Engineer: An arginine juts from a helix in the middle of this site, with acidic, aromatic and aliphatic side chains around it. The target is a UPF0332 protein from Cytophagales, and the binder is a 79-residue minibinder.

Target sequence: MRKSKAETIAYRLAKARQDQADAGTLSTVGSWNGAVNRLYYAAFHAVSALLLQQDIVVKSHVGAKGLFELHFIKTGRIDRKWSKFYTRLFENRNDSDYEDFAVFTADDVLPLIPETDELIGLINALIQEN

Starting binder: MLTKEERLKSLKEQLKEAKKIKKKGIKILKRNHKEAIQEEMPGPDEYYKKSRKNFLKLVNGKIASLKKQIKEAKEEIAK

Computed backbone of the complex, before any changes:
């Protein structure tokens, strides 16, 4: 038995919600770098689910960012402010420079939590419309 | 406003939750490590080691602080 497109989308949305919860858990003890990392992955999995609904398979983090821009931001389907927000989260995840691990504070991360929830809620609503 | 007994009960509940958060956080970091390896991220072992060290320092510090506060709260009630 193979997973359907709908099952894969649901799985990715569930991963996004798990990452949101994980960011909250890490935040309760001040693990801000870990929390911001999980917020990026929450957004990434939600965007990945949204793109898959359009039959667009994401193969990389850079690809996800570019395809989100091309198919949802430049088309006006999602407000450009969410491009800026996704880019901020993307840059916080530093793929190529783990040894220069950025230092994040509560002030850096706490506002990102509700904003990430808003983005994921928007994406979920767009997916449910179809 | 909490009574002395209500404050002690609240502190004990916070300690129980902090211990649960410690277990959850370790699982989160192990999962993140597995994902980084699967995605072929550079330096996943060092990132995990740094992340785990930092998380444990923070959560163990919180646990120690709560244990100290519980001891002090018990002493206040015993007066």
């Amino acid at each position: 038995m193979r997973k359907s497109k709908a099952e894969t989308i649901a799985y990715r949305l569930a991963k996004a919600r798990q990452d949101q919860a994980d960011a909250g858990t890490l935040s309760t003890v001040g693990s801000w770098n870990g929390a911001v990392n999980r917020l990026y992955y929450a957004a990434f999995h939600a965007v990945s689910a949204l793109l898959l609904q359009q039959d667009i398979v994401v193969k990389s983090h850079v690809g996800a960012k570019g395809l989100f821009e091309l198919h949802f931001i430049k088309t006006g389907r999602i407000d450009r402010k969410w491009s800026k927000f996704y880019t901020r989260l993307f840059e916080n995840r530093n793929d190529s420079d783990y040894e220069d691990f950025a230092v994040f504070t509560a002030d850096d991360v706490l506002p990102l939590i509700p904003e990430t929830d808003e983005l994921i809620g928007l994406i979920n609503a767009l997916i449910q419309e179809n | 406003m909490l009574t002395k007994e209500e404050r002690l009960k609240s502190l004990k509940e916070q300690l129980k939750e902090a211990k649960k958060i410690k277990k959850k956080g370790i699982k989160i970091l192990k999962r993140n490590h597995k994902e980084a390896i699967q995605e072929e991220m550079p330096g996943p072992d060092e990132y995990y080691k740094k992340s785990r060290k930092n998380f444990l320092k923070l959560v163990n510090g919180k646990i120690a602080s709560l244990k100290k506060q519980i001891k002090e709260a018990k002493e206040e009630i015993a007066k």

How do they meet?

Analyst: Every structure and outcome here is a model's prediction, untested by experiment. That arginine is the target's R38, and the binder's first helix surrounds it with I28, N32 and E35. Further along, binder E39 and M41 reach toward target R93, while F55 and L58 on the second helix cover the target's L26 to S31 stretch. This binder is our initial template, the design that changes are made on and compared with.

Engineer: What does K62L do to the binder?

Analyst: It comes out level in the prediction. The lysine, on the second helix, only grazes target T28 and V29, and leucine just brushes V29. The position seems too peripheral for a greasier side chain to matter, and the template stays.

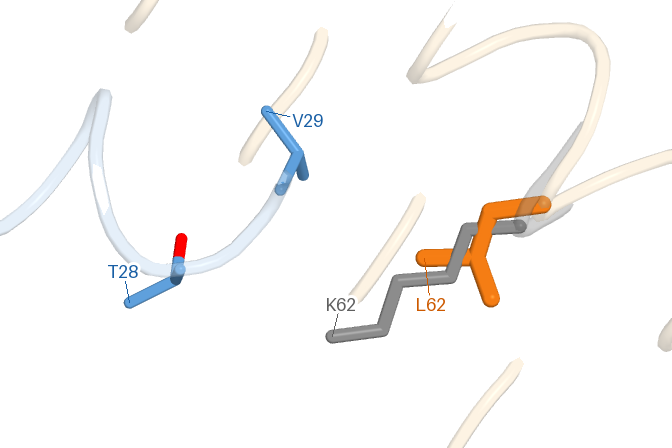
K62L near target T28 and V29, with the old side chain gray, the new one orange and target residues blue. The close-ups each come from a single predicted structure, whose polar contacts are dashed; the text follows the consensus of the predictions, so the two can differ.

Engineer: How about E39K/F55L?

Analyst: That design falls far behind, with no reliable pose predicted. Binder E39 had hydrogen bonds to target Y41 and H61 and a salt bridge to R93, while F55 rested on target L26 and V29. Reversing a charge beside an arginine and shrinking a hydrophobic contact could each hurt, and the pair doesn't separate them.

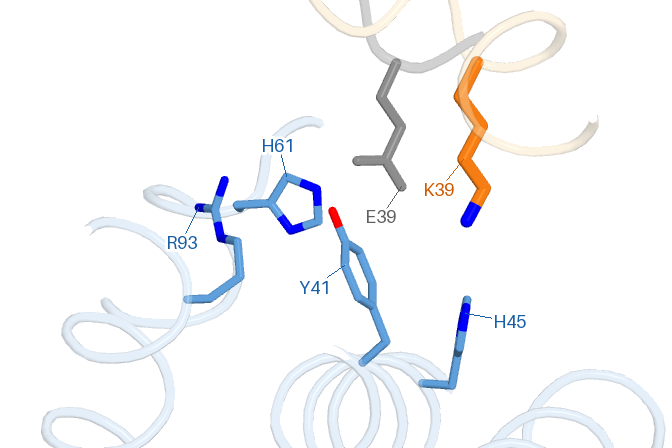
E39K with target Y41, H45, H61 and R93.

Engineer: And N32Y/Y47E?

Analyst: The prediction puts it far behind, without a dependable placement for the binder. N32 had been hydrogen bonded to target R38, and Y47, on the second helix, lightly touched target N37. Tyrosine may crowd the arginine, or glutamate may be a poor substitute for the ring, but neither change can be singled out.

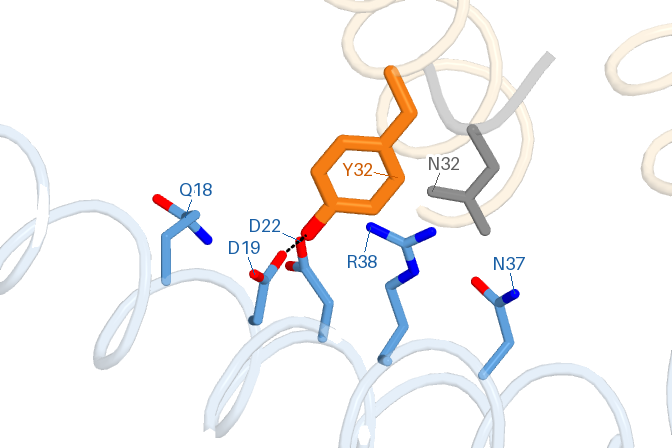
N32Y among target Q18, D19, D22, N37 and R38.

Engineer: What happens with N32S?

Analyst: It comes out ahead in the prediction. Where asparagine leaned on target R38 and hydrogen bonded to it, serine bonds to the neighboring N37. A smaller polar group plausibly fits this spot more easily while still offering a hydrogen bond. N32S joins the template.

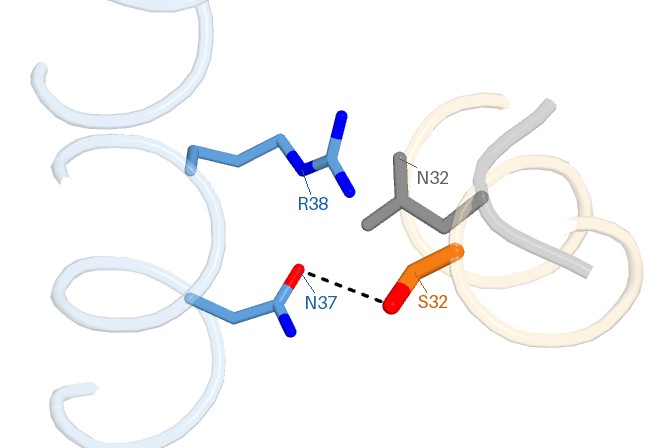
N32S beside target N37 and R38.

Engineer: Does R31H alter anything?

Analyst: The two designs are about even. On the first helix, R31 forms a salt bridge with target D22 but also sits near the like charge of R38. Histidine gives up the bridge and only skims R38, while binder Y48 gains a hydrogen bond to target N37. The losses and gains may cancel, and the template keeps arginine.

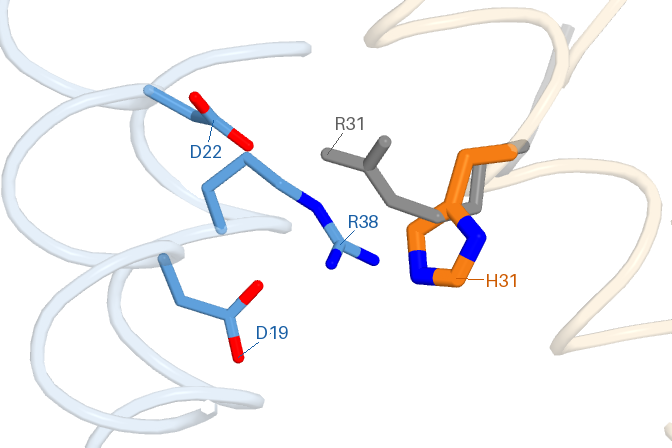
R31H with target D19, D22 and R38.

Engineer: What about M41Q, in the loop between the helices?

Analyst: There is no real difference in the prediction. Methionine lies against target R93, whereas glutamine makes only glancing contact with R93 and Y41. The methionine contact appears dispensable, but this neutral amide finds no firm partner, so it isn't adopted.

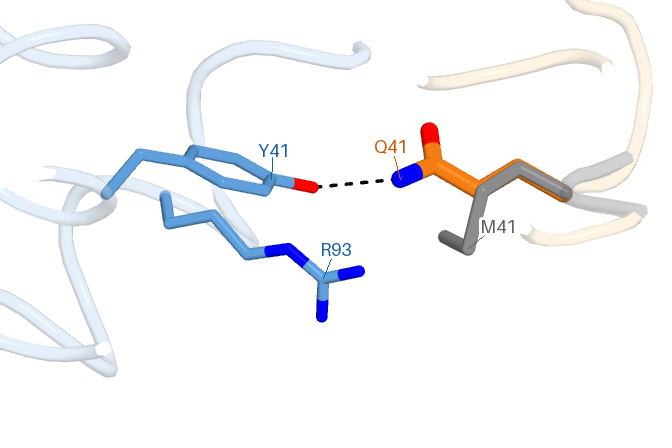
M41Q near target Y41 and R93, with the old binder laid onto the new pose.

Engineer: How does G25E/K50Q fare?

Analyst: It lands far behind, and its pose is uncertain. Binder G25, in the first helix, was just touching target L26, and K50, in the second, lay against target F101. A glycine may leave no room for glutamate, particularly beside a leucine, though the change at 50 could also contribute.

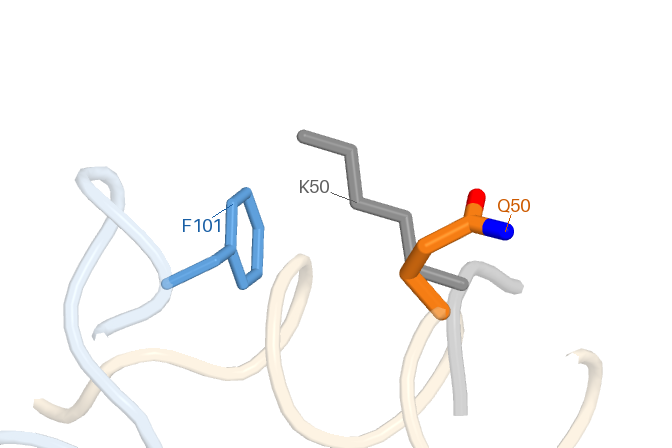
K50Q by target F101, with the variant laid onto the earlier design's pose.

Engineer: And K50L?

Analyst: This one ties with the template. Leucine keeps the contact with target F101 and adds Y98. That suggests the lysine's hydrocarbon stem is what serves this aromatic patch, and that its charge isn't essential. With nothing gained overall, K50 stays.

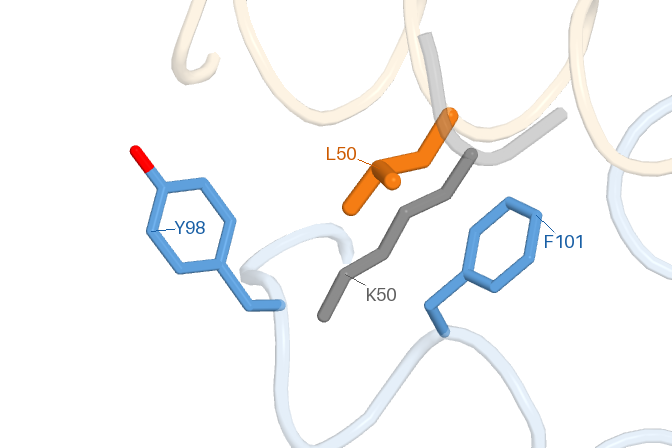
K50L against target Y98 and F101.

Engineer: What comes of Y47Q/L58H?

Analyst: It comes out far behind in the prediction. In the template, Y47 rests against target D97 and F101, but glutamine holds no steady contact. L58 covers target V29 and G30, while histidine retains only G30. Both changes put more polar groups on the second helix and shed contacts, so the loss may be shared.

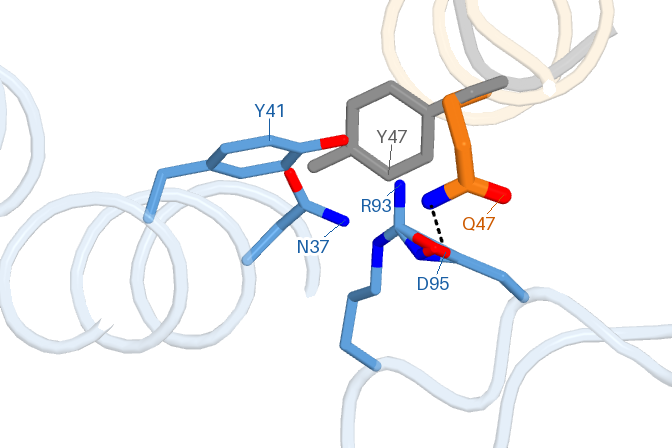
Y47Q with target N37, Y41, R93 and D95, the old binder laid onto the new pose.

Engineer: What does F55L do by itself?

Analyst: It comes out behind. Phenylalanine sits firmly on target L26 and V29, while leucine only grazes them and S31. Binder I21 picks up target T28, without making up the difference. The ring's reach probably matters on this hydrophobic patch. The loss is smaller than with E39K/F55L, hinting that E39K also hurt, although the template was different then.

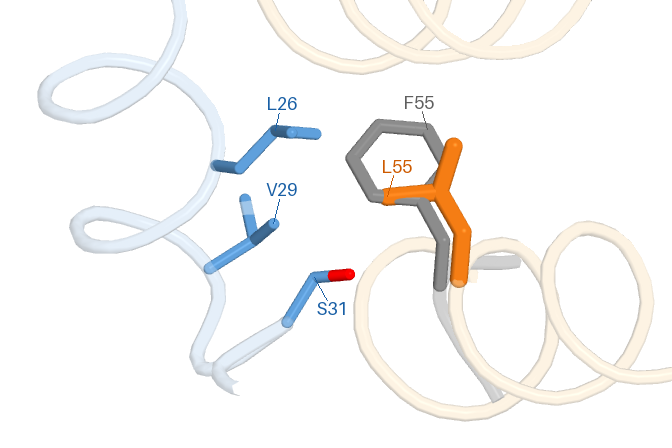
F55L with target L26, V29 and S31.

Engineer: How about E35M?

Analyst: The prediction places it behind the template. Methionine preserves the glutamate's contact with target Y41 but cannot form its salt bridge to R38. This first-helix position therefore seems to need the negative charge as well as the length.

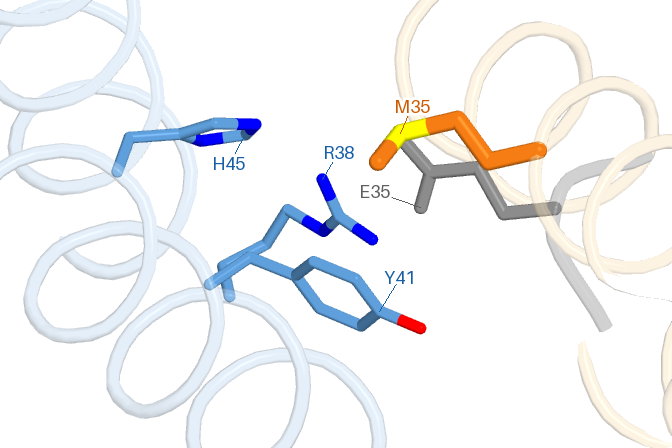
E35M with target R38, Y41 and H45.

Engineer: And I21W/K50E?

Analyst: Far behind, with no trustworthy pose. Binder I21, on the first helix, had faint contacts with target T25, T28 and V29, and K50 lay on target F101. Tryptophan may be too bulky there, and glutamate may be unwelcome beside an aromatic loop that also carries acids. Either could be responsible.

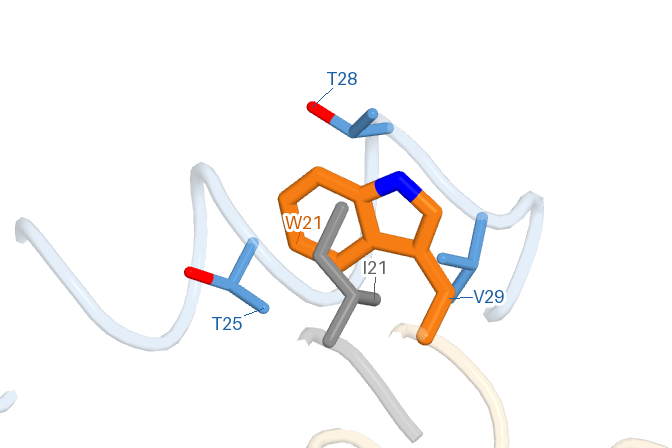
I21W near target T25, T28 and V29.

Engineer: Where does I28V/F55L end up?

Analyst: It ends up behind in the prediction. Valine touches the same target residues as isoleucine: D22, T25, L26 and R38. Leucine at 55 holds V29 but loses L26, and new contacts from binder I21 to target T28 and binder R31 to target Q18 don't rescue it. F55L alone also falls behind, so valine needn't be the cause. Neither change is kept.

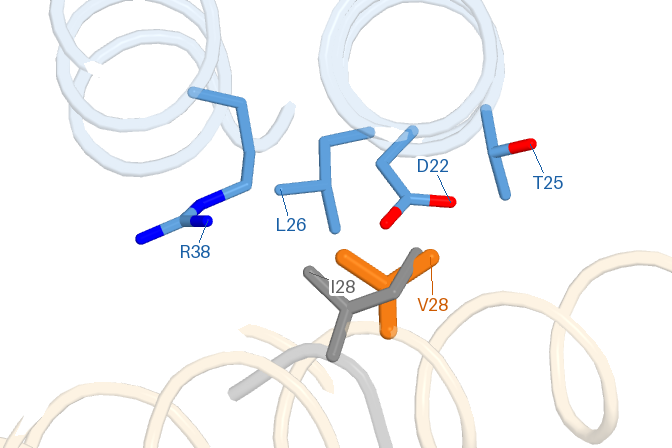
I28V among target D22, T25, L26 and R38.

Engineer: What about M41E?

Analyst: That design comes out ahead. In place of methionine's contact with target R93, glutamate hydrogen bonds to target Y41 and H61. Binder R31 also gains a hydrogen bond and close contact with target Q18. Since the similarly sized glutamine makes no difference, the carboxylate is the likely advantage among these hydrogen-bond donors. The template now carries N32S/M41E.

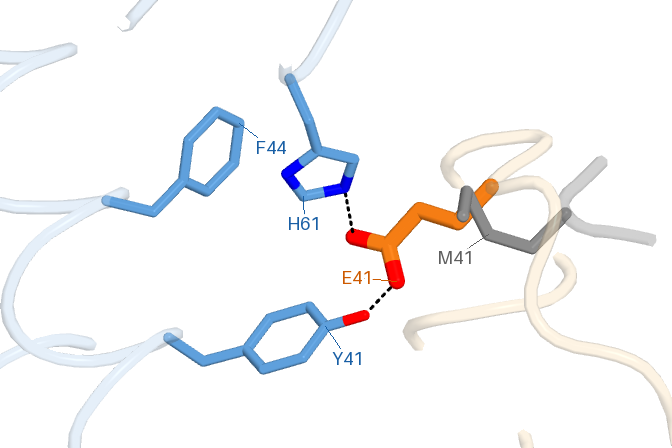
M41E with target Y41, F44 and H61, the old binder laid onto the new pose.

Engineer: How does S32A/N54R compare?

Analyst: It trails in the prediction. In this template, S32 hydrogen bonds to target R38, which alanine can only brush. N54, on the second helix, lies against target F101, whereas arginine merely skims target N33 and S96. Binder Y47 and K50 lose F101 too, and R31 loses its bond to target Q18. Both helices give up contacts, so the cost can't be assigned to one change.

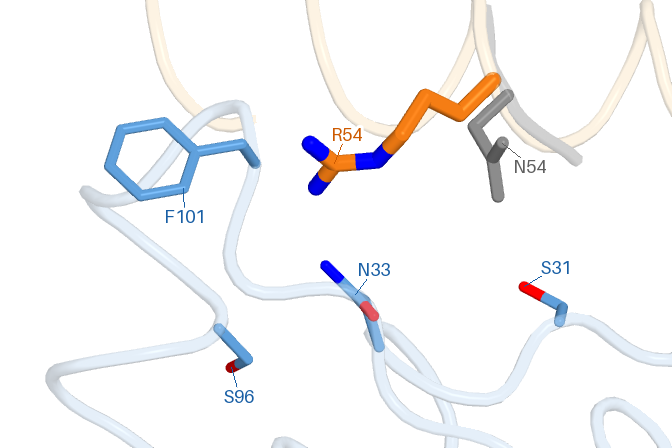
N54R with target S31, N33, S96 and F101.

Engineer: And E39D/E40K?

Analyst: The prediction puts it ahead. By now binder E39 only grazes target F44, while the shorter aspartate nestles against H61 and hydrogen bonds to it. Loop position 40 has no steady target contact as either residue. Elsewhere, binder Y47 gains target D95 and K50 bonds to the backbone of target S96, though R31 eases away from Q18. Aspartate offers the more visible explanation, but lysine could help indirectly, perhaps by offsetting the neighboring acids. Both enter the template.

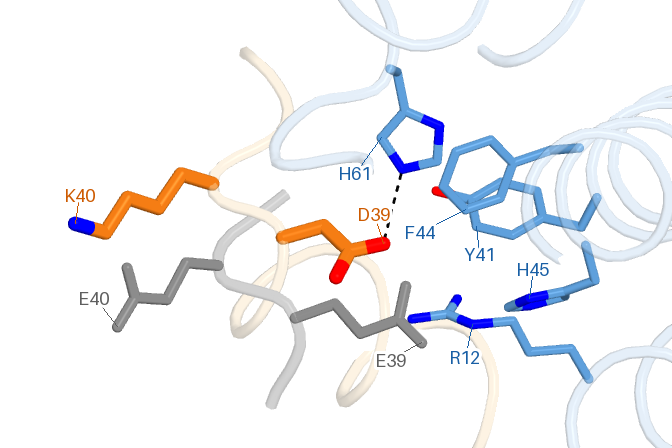
E39D/E40K with target R12, Y41, F44, H45 and H61.

Engineer: What is the effect of L58F?

Analyst: It comes out far behind. Leucine fits over target V29, G30 and S31, but phenylalanine makes no lasting contact. Although binder I21 gains V29, the losses spread: binder E35 leaves target Y41 and H45, and Y47 leaves D95. The ring may fit this turn poorly and shift the whole binder.

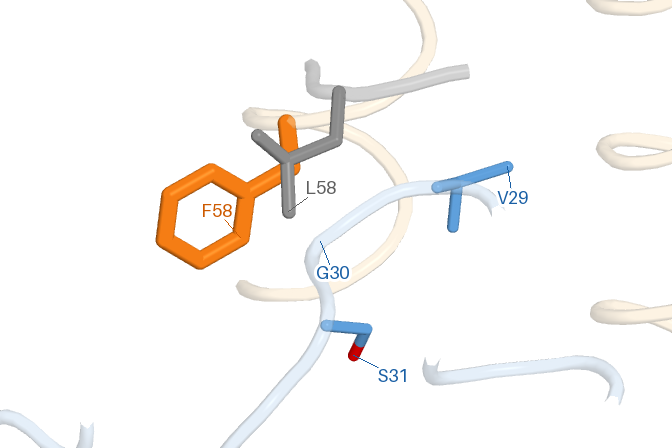
L58F by target V29, G30 and S31.

Engineer: And Y47I?

Analyst: It is roughly level in the prediction. Tyrosine bonds to the backbone of target N33 and touches N37, N94, D95, S96 and F101, while isoleucine touches N94 and Y98. Binder Y48 and K50 lose their hydrogen bonds and S51 leaves target F101, but K50 gains target Y98 and I28 gains L26. The contacts don't readily explain the tie, though the new hydrophobic ones may compensate. Tyrosine stays.

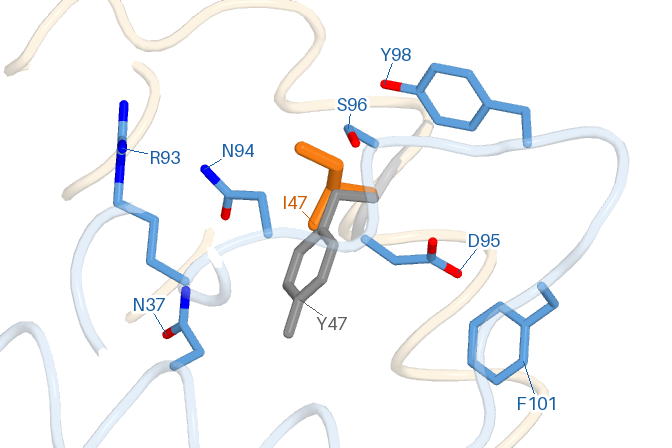
Y47I with target N37, R93, N94, D95, S96, Y98 and F101.

Engineer: Which design is best overall?

Analyst: The one carrying N32S/E39D/E40K/M41E. It comes out far ahead of the start in the prediction, and its interface is modelled with confidence.

Final binder: MLTKEERLKSLKEQLKEAKKIKKKGIKILKRSHKEAIQDKEPGPDEYYKKSRKNFLKLVNGKIASLKKQIKEAKEEIAK

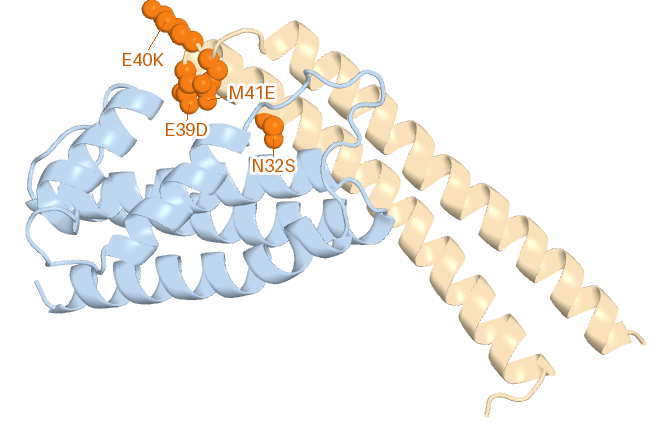
The final complex, with the target pale blue, the binder pale orange and side chains that differ from the start as orange spheres.

Engineer: So what does this target want from a binder?

Analyst: The predictions favor acids along its basic and polar face. Binder E35 forms salt bridges with target K15 and R38 and a hydrogen bond to H45. D39 bonds to target H61, and E41 bonds to target Y41 and pairs with R93. Beside target R38, they favor a small polar serine at binder position 32, with I28 providing nonpolar contact. Binder R31 pairs with target D22, although histidine does about as well.

On the target's L26 to S31 stretch, they favor hydrophobic side chains of particular shapes: phenylalanine at binder position 55 and leucine at 58. Binder Y47, K50, S51 and N54 gather around target F101, and there is some latitude here, since isoleucine at 47 or leucine at 50 is tolerated.

They argue against replacing the acid at 35 with a hydrophobic residue, trimming the ring at 55 or adding one at 58. Lysine at 39, bulk at 21, 25 or 32, glutamate or glutamine at 47 or 50, histidine at 58, alanine at 32 and arginine at 54 also call for caution, though each appears only in a paired change that falls behind.